# Designing a minibinder against N-acetylmuramoyl-L-alanine amidase

Target, N-acetylmuramoyl-L-alanine amidase: MGWVTEVAAVPKTAPQAHTVMISAGHSDTDPGAVARGVTEAEIVLEFRDLLSQALARQGIRHLTDGDAGDNLPLREAVKIAAGADIAIEFHCNAATPAATGTETLSRRSAYPLAGRLCEVTAAVLGIASRGTKPEDAGQHHRLAFVSDGGGIIHELFFLTNAGDLQQYMLHREVLADRLARVIAEHARDDKR

Starting binder: MKDEAVKELKEKIRKFETDEEFEEFLESKEFQKILKKYAKEKGSDKPKLVFFAIAYEVQKEARR

The two are predicted to dock like this:
Amino acid sequence: MGWVTEVAAVPKTAPQAHTVMISAGHSDTDPGAVARGVTEAEIVLEFRDLLSQALARQGIRHLTDGDAGDNLPLREAVKIAAGADIAIEFHCNAATPAATGTETLSRRSAYPLAGRLCEVTAAVLGIASRGTKPEDAGQHHRLAFVSDGGGIIHELFFLTNAGDLQQYMLHREVLADRLARVIAEHARDDKR
Amino acid sequence: MKDEAVKELKEKIRKFETDEEFEEFLESKEFQKILKKYAKEKGSDKPKLVFFAIAYEVQKEARR
Repeated sequence: MGWVTEVAAVPKTAPQAHTVMISAGHSDTDPGAVARGVTEAEIVLEFRDLLSQALARQGIRHLTDGDAGDNLPLREAVKIAAGADIAIEFHCNAATPAATGTETLSRRSAYPLAGRLCEVTAAVLGIASRGTKPEDAGQHHRLAFVSDGGGIIHELFFLTNAGDLQQYMLHREVLADRLARVIAEHARDDKR
Repeated sequence: MKDEAVKELKEKIRKFETDEEFEEFLESKEFQKILKKYAKEKGSDKPKLVFFAIAYEVQKEARR
């Protein structure tokens, strides 16, 4: 476990100017948060796969952090992220049952994309946007993905919030399609 | 193509009157048994989130 999966795609529009990497924050051996019989790992592994399929439909070549139940160890994920123009790792927040919303964590240079990911996710799921946080706003166990790798951590929603989880389950495929469009637009913009 | 698990799921969820009943059902052994039937019908070893999504869709429809 430590390989990078490259997903081929059929170009549909302007040439891809920027490299793209997407990753899941957890794996079958590290399930993350658990609520209602569902683990964070199950959510983010499936979402990574849904998003990968959506990126391929958009004609965007990209790397993933593994297949099925695997992700990369943090050190390897950081190396791949540092070599990519766009790197996004997906997580779910967990806190009190009332805590809600979607947020991103990134360096300032990534705020335009990170902010757009957050806005689109909030709109699709009908949940609050908590905005983009800087790399020094708190502790995250995979913070090096941002601080050393220059990537974006995207907390899709709060797994511990029943409303958030319901909205995710109802809309997760549409969300993957919409985020793939955001990423594709950014990846094709050669002035960025 | 056998859809007995989904039919059983719909019959159970449509009888619930509250979100609490639905949430309790999702954590129940009964839900897990139906999920196992679904997995067998599909021949899939990773059907869980698809089945959860179906359950949420059925609940949404039942509340209209």

All structures and outcomes described here were computed, and none was measured.

## Helix 4 and the neighboring arginine site

The first mutant was Glu23→Trp + Leu49→Glu. Binder Glu23, in helix 2, had formed a salt bridge with target Arg36, while Leu49, in helix 4, lay against target Val38, Glu42, Ile43 and Glu46. According to the prediction, the pair made the binder far worse at holding the target than the template (the best design so far). No reliable complex emerged. Losing the bridge and placing an acid beside target glutamates could both have contributed.

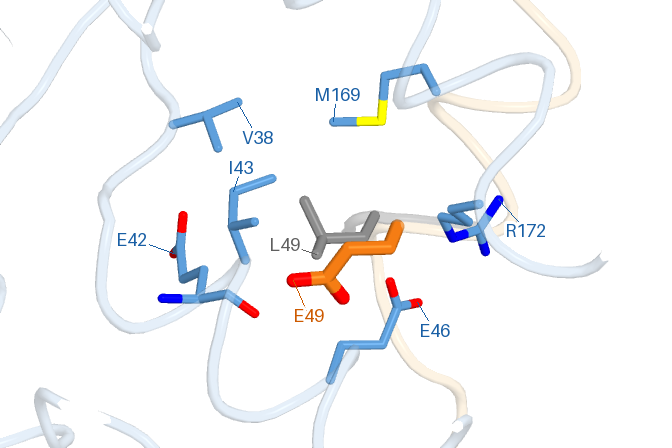
Leu49→Glu laid onto the template's pose near target Val38, Glu42, Ile43 and Glu46, with the old side chain gray, the new one orange and target residues blue. Throughout, dashed lines are the polar contacts of just the one model drawn; the description keeps to bonds found in a majority of the models.

Lys60→Arg altered a helix 4 residue that rested on target Leu170. With this swap, the predicted result was an improvement in binding, and the mutant became the template. Arg60 kept the same partner, so the contacts did not explain the gain.

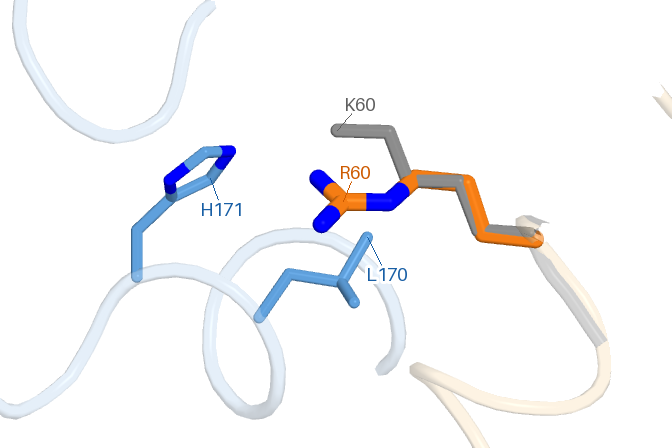
Lys60→Arg beside target Leu170 and His171.

Leu49→Trp + Phe52→Trp enlarged both the leucine near target Ile43 and a helix 4 ring that touched target Gly37, Val38 and Met169. When the pair was modeled, the complex was greatly destabilized. The binder's position became uncertain, perhaps because this patch could not accommodate two bulky indoles together.

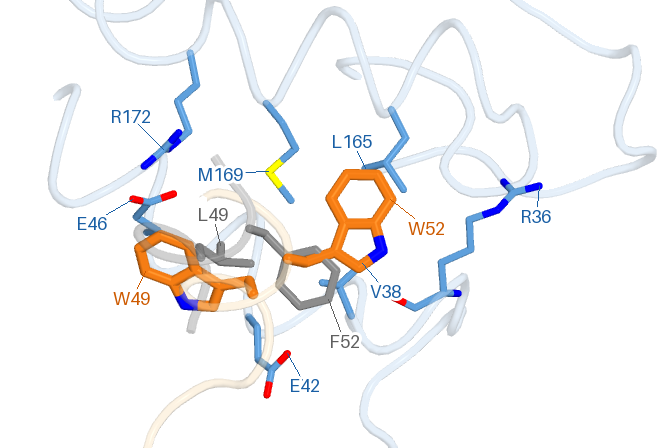
Leu49→Trp + Phe52→Trp near target Val38, Glu42, Glu46 and Met169.

In Glu27→Leu + Leu49→His, the leucine was replaced again, along with a helix 2 glutamate that leaned on target Arg36. The predicted binding outcome, compared with the template, was a large loss, and no dependable pose was found. Acidic, bulky and polar replacements for Leu49 had all fared badly, suggesting a need for a modest aliphatic side chain, although each came with a second swap.

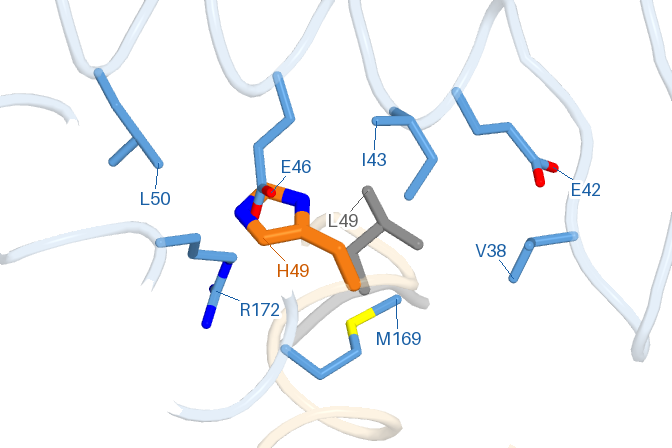
Leu49→His laid onto the template's pose near target Val38, Glu42, Ile43 and Glu46.

## Contacts around the target's Met169 and Arg36

Lys46→Val + Tyr56→Phe changed a binder loop lysine, which paired with target Asp49 and touched Ala68, and a helix 4 tyrosine lying across target Gln166, Met169 and Leu170. Relative to the template, the modeled interaction was much weaker. Val46 had no lasting partner, and Phe56 traded Leu170 for Leu165. Binder Gln59 gained a hydrogen bond to Gln166, but binder Lys48 lost packing against Val38 and Glu42, and Leu49 against Val38. The binder may have shifted slightly, through either swap.

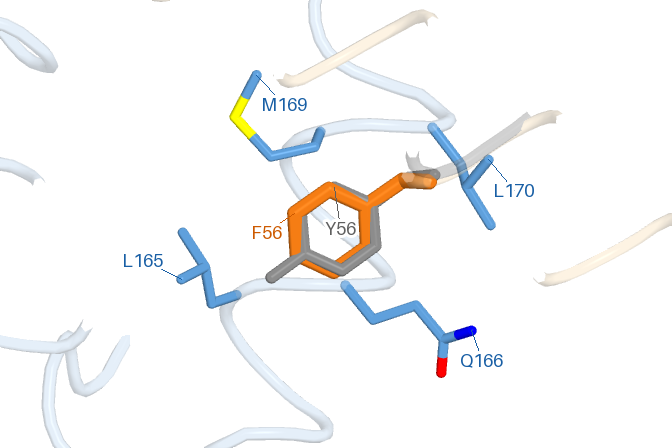
Tyr56→Phe among target Leu165, Gln166, Met169 and Leu170.

Glu27→Trp + Glu57→Val removed the binder glutamates that met target Arg36 and Leu170, respectively. In the prediction, this mutant was a large regression from the template. Trp27 reached both Ala35 and Arg36, but Val57 only grazed Leu170, and binder Leu49 lost touch with Glu42. Valine may have been too short, or the indole may have displaced the binder.

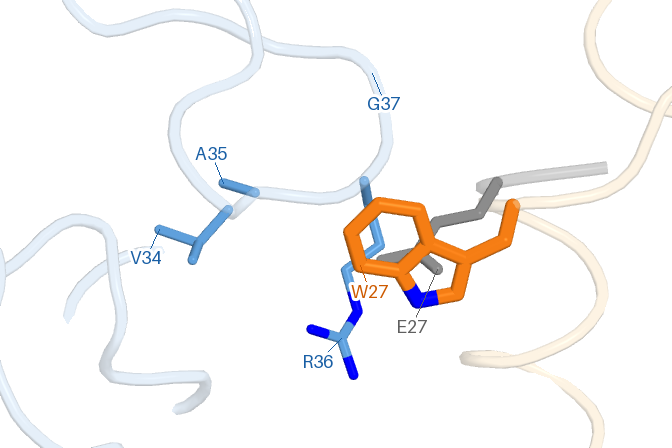
Glu27→Trp beside target Val34, Ala35, Arg36 and Gly37.

Phe52→Glu + Arg60→Gln replaced the ring that lay on target Gly37, Val38 and Met169 and the arginine on target Leu170. According to the prediction, the binder became far worse at holding the target, and it could not be placed reliably. The cost of putting a charge against a largely nonpolar patch was a plausible cause, though Gln60 may have contributed.

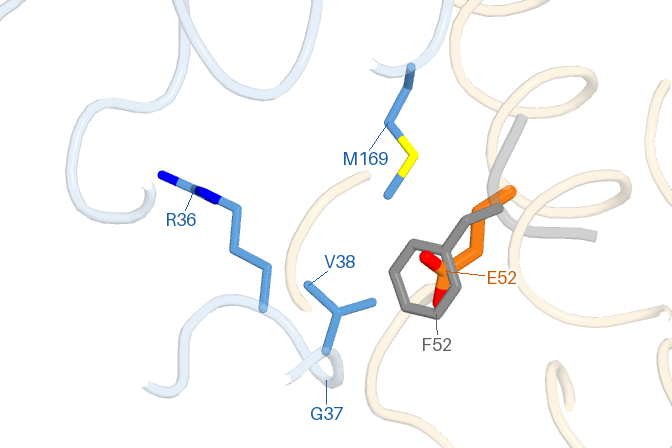
Phe52→Glu near target Arg36, Gly37, Val38 and Met169.

Glu23→Lys + Phe52→Tyr reversed the charge that paired with target Arg36 and added a hydroxyl to the same ring. With both swaps, the expected result was a loss of binding. Lys23 touched target Ala162 instead of Arg36, Tyr52 retained only Val38, and binder Lys48 parted from Val38. Charge repulsion and a poorly accommodated hydroxyl were both possible reasons.

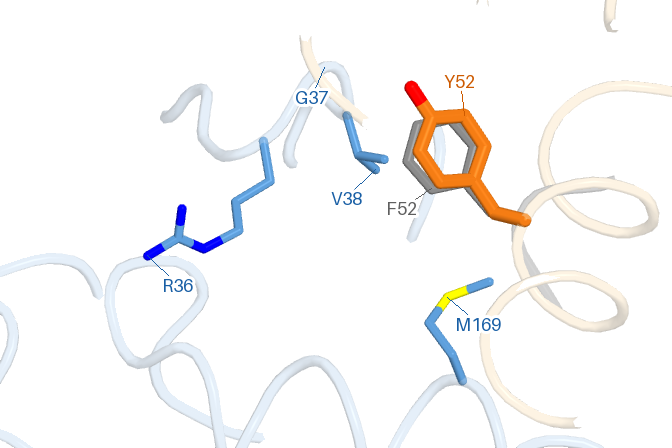
Phe52→Tyr near target Arg36, Gly37, Val38 and Met169.

## The binder's loop and helix 4

Lys48→Tyr replaced a helix 4 lysine that hydrogen-bonded to the backbone of target Gly37, lay along Val38 and Glu42, and formed a salt bridge with Glu42. When this swap was modeled, the complex was severely destabilized and had no well-defined arrangement. Tyrosine probably could not stand in for a flexible, positively charged side chain serving both a backbone carbonyl and an acid.

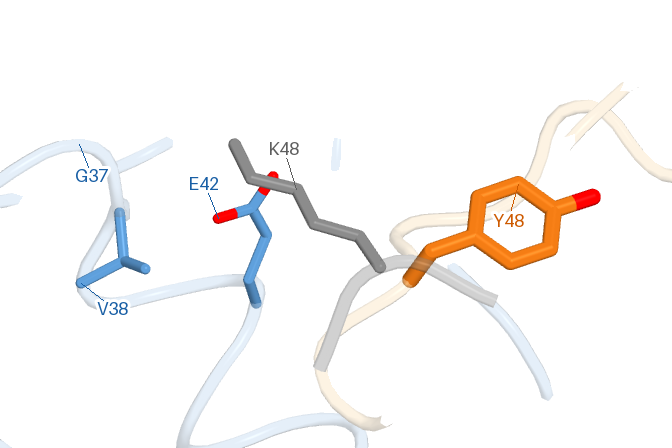
Lys48→Tyr beside target Gly37, Val38 and Glu42.

Glu27→Met + Lys46→Met altered the binder's contacts with target Arg36 and with Asp49 and Ala68, respectively. The predicted binding outcome was a wash, and the template was kept. Met27 still lay against Arg36, Met46 had no consistent partner, and binder Leu49 exchanged Val38 for Met169. Unless the effects cancelled, neither the charge at position 27 nor the Lys46 salt bridge was essential.

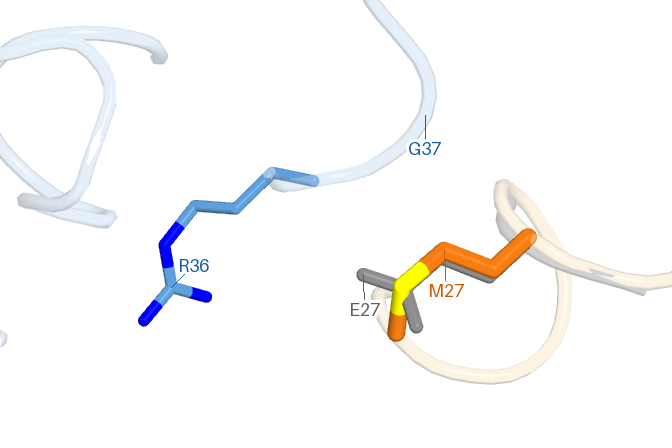
Glu27→Met beside target Arg36 and Gly37.

Lys48→Leu put an aliphatic side chain in place of the lysine that engaged target Gly37, Val38 and Glu42. Relative to the template, the computed interaction was far weaker. Leu48 made no persistent contact with the target. Together with the tyrosine result, this suggested that the site depended on lysine's charged, hydrogen-bonding tip.

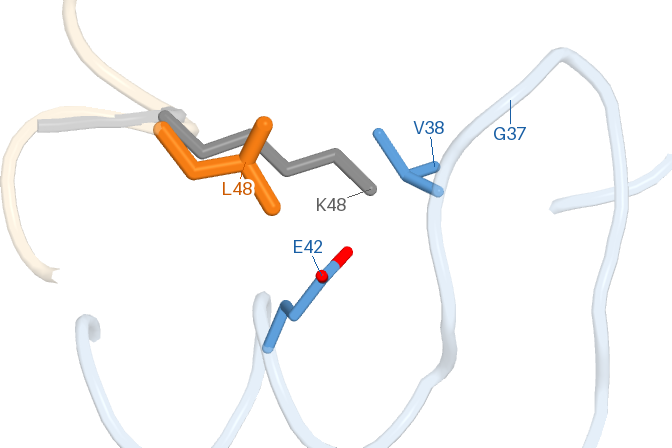
Lys48→Leu beside target Gly37, Val38 and Glu42.

Tyr56→Phe, now on its own, took the hydroxyl from the ring that spanned target Gln166, Met169 and Leu170. The mutant was predicted to be a major regression from the template. Phe56 again met Leu165, Gln166 and Met169. This swap alone could therefore account for the earlier loss with Lys46→Val. The hydroxyl appeared to matter, but the contacts did not show why.

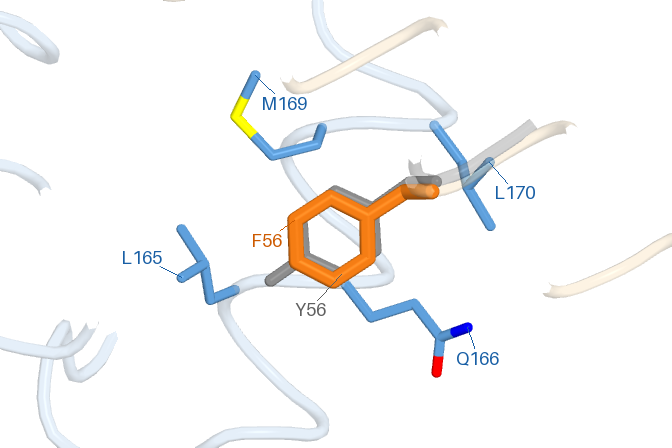
Tyr56→Phe alone, among target Leu165, Gln166, Met169 and Leu170.

Lys46→Phe + Glu57→Tyr introduced aromatic rings where the binder had met target Asp49 and Ala68 and, farther along, Leu170. According to the prediction, the binder was much worse at holding the target, with no trustworthy pose. Since Lys46 had been replaced before without a net penalty, added bulk or the loss of Glu57 seemed likelier causes than the missing lysine.

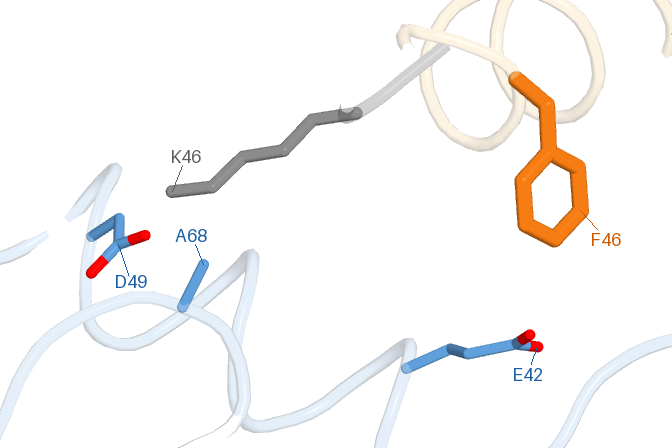
Lys46→Phe laid onto the template's pose near target Glu42, Asp49 and Ala68.

## The arginine site and the target's Leu170 helix

Glu23→Asp + Pro47→Val shortened the acid paired with target Arg36 and replaced a binder loop proline that had no regular contact with the target. The predicted result was an improvement in binding, and both swaps entered the template. Asp23 preserved the salt bridge, and Val47 likewise had no stable partner. A less flexible acid or an altered loop might have helped, but the contacts could not distinguish these.

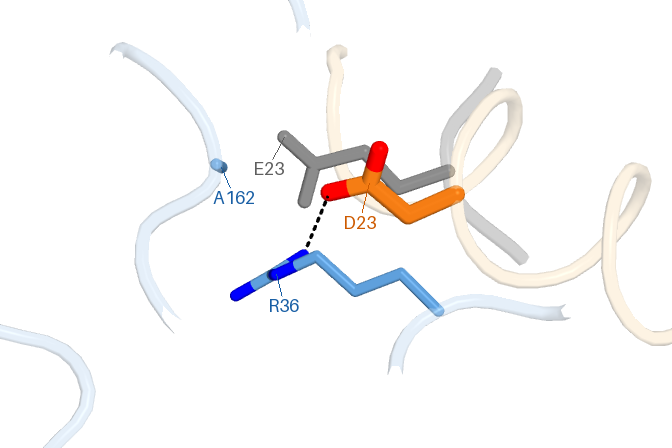
Glu23→Asp near target Arg36 and Ala162.

Val50→Pro + Arg60→Val changed a helix 4 valine that only brushed target Glu46 and Arg172, together with the arginine on target Leu170. When the pair was modeled, the complex was stabilized, and this mutant became the template. Pro50 remained peripheral, and Val60 still met Leu170, while binder Tyr56 no longer did. Position 60 apparently needed no positive charge, as would suit a leucine partner. Proline may also have stiffened the early part of helix 4, but neither swap was tested alone.

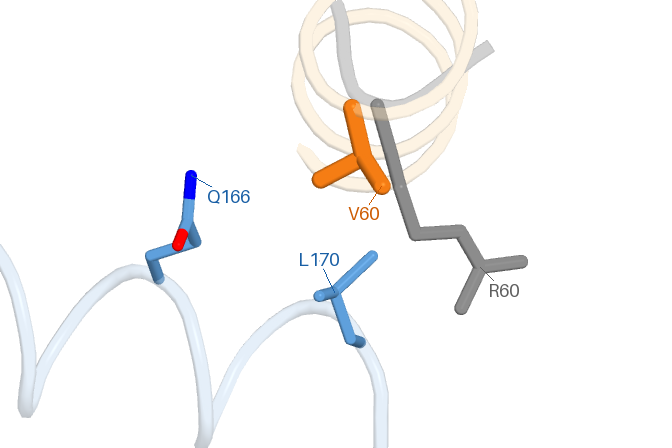
Arg60→Val beside target Gln166 and Leu170.

Ala53→Phe + Tyr56→Trp enlarged a helix 4 alanine in marginal contact with target Met169 and Arg172, and the tyrosine that now lay on Leu165, Gln166 and Met169. The predicted binding outcome was a large loss against the template. No credible complex formed, possibly because the larger rings, a helical turn apart, crowded the target helix.

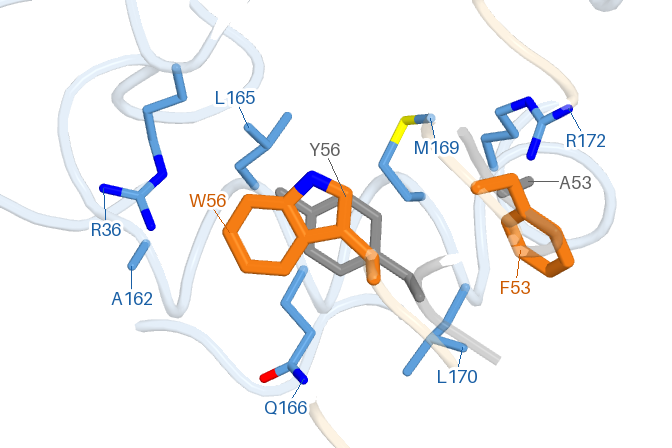
Tyr56→Trp + Ala53→Phe near target Leu165, Gln166, Met169, Leu170 and Arg172.

## The complete interface

The best design carried Glu23→Asp + Pro47→Val + Val50→Pro + Lys60→Val, the last by way of arginine. It was predicted to bind far better than the starting binder, with a confidently modeled interface.

Final binder: MKDEAVKELKEKIRKFETDEEFDEFLESKEFQKILKKYAKEKGSDKVKLPFFAIAYEVQVEARR

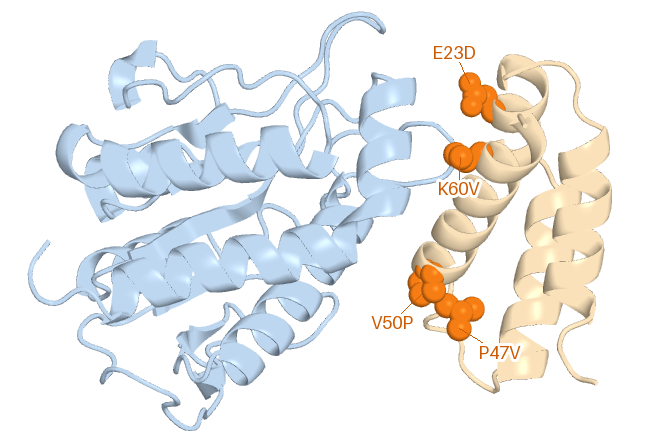
The whole final complex, with the target pale blue, the binder pale orange and side chains that differ from the start as orange spheres.

The predictions favored an interface carried mainly by binder helix 4. Single swaps gave the firmest support to Lys48, which engaged target Glu42 and the Gly37 backbone, and to Tyr56, hydroxyl included, against Leu165, Gln166 and Met169. Paired swaps suggested keeping the aliphatic Leu49 against Val38, Glu42, Ile43 and Glu46, and the nonpolar ring of Phe52 against Gly37 and Val38.

At the edges, the predictions favored an acid at binder position 23 for target Arg36. Glu27 also lay against Arg36 and hydrogen-bonded to its backbone in the final design, although methionine had been tolerated there. Target Leu170 was best served by Glu57 together with valine at position 60, the latter adopted alongside Pro50.

The models argued against uncharged replacements for Lys48 and phenylalanine at position 56. Less directly, they disfavored polar or charged groups at 49 and 52, a positive charge at 23, and added aromatic bulk across the binding face.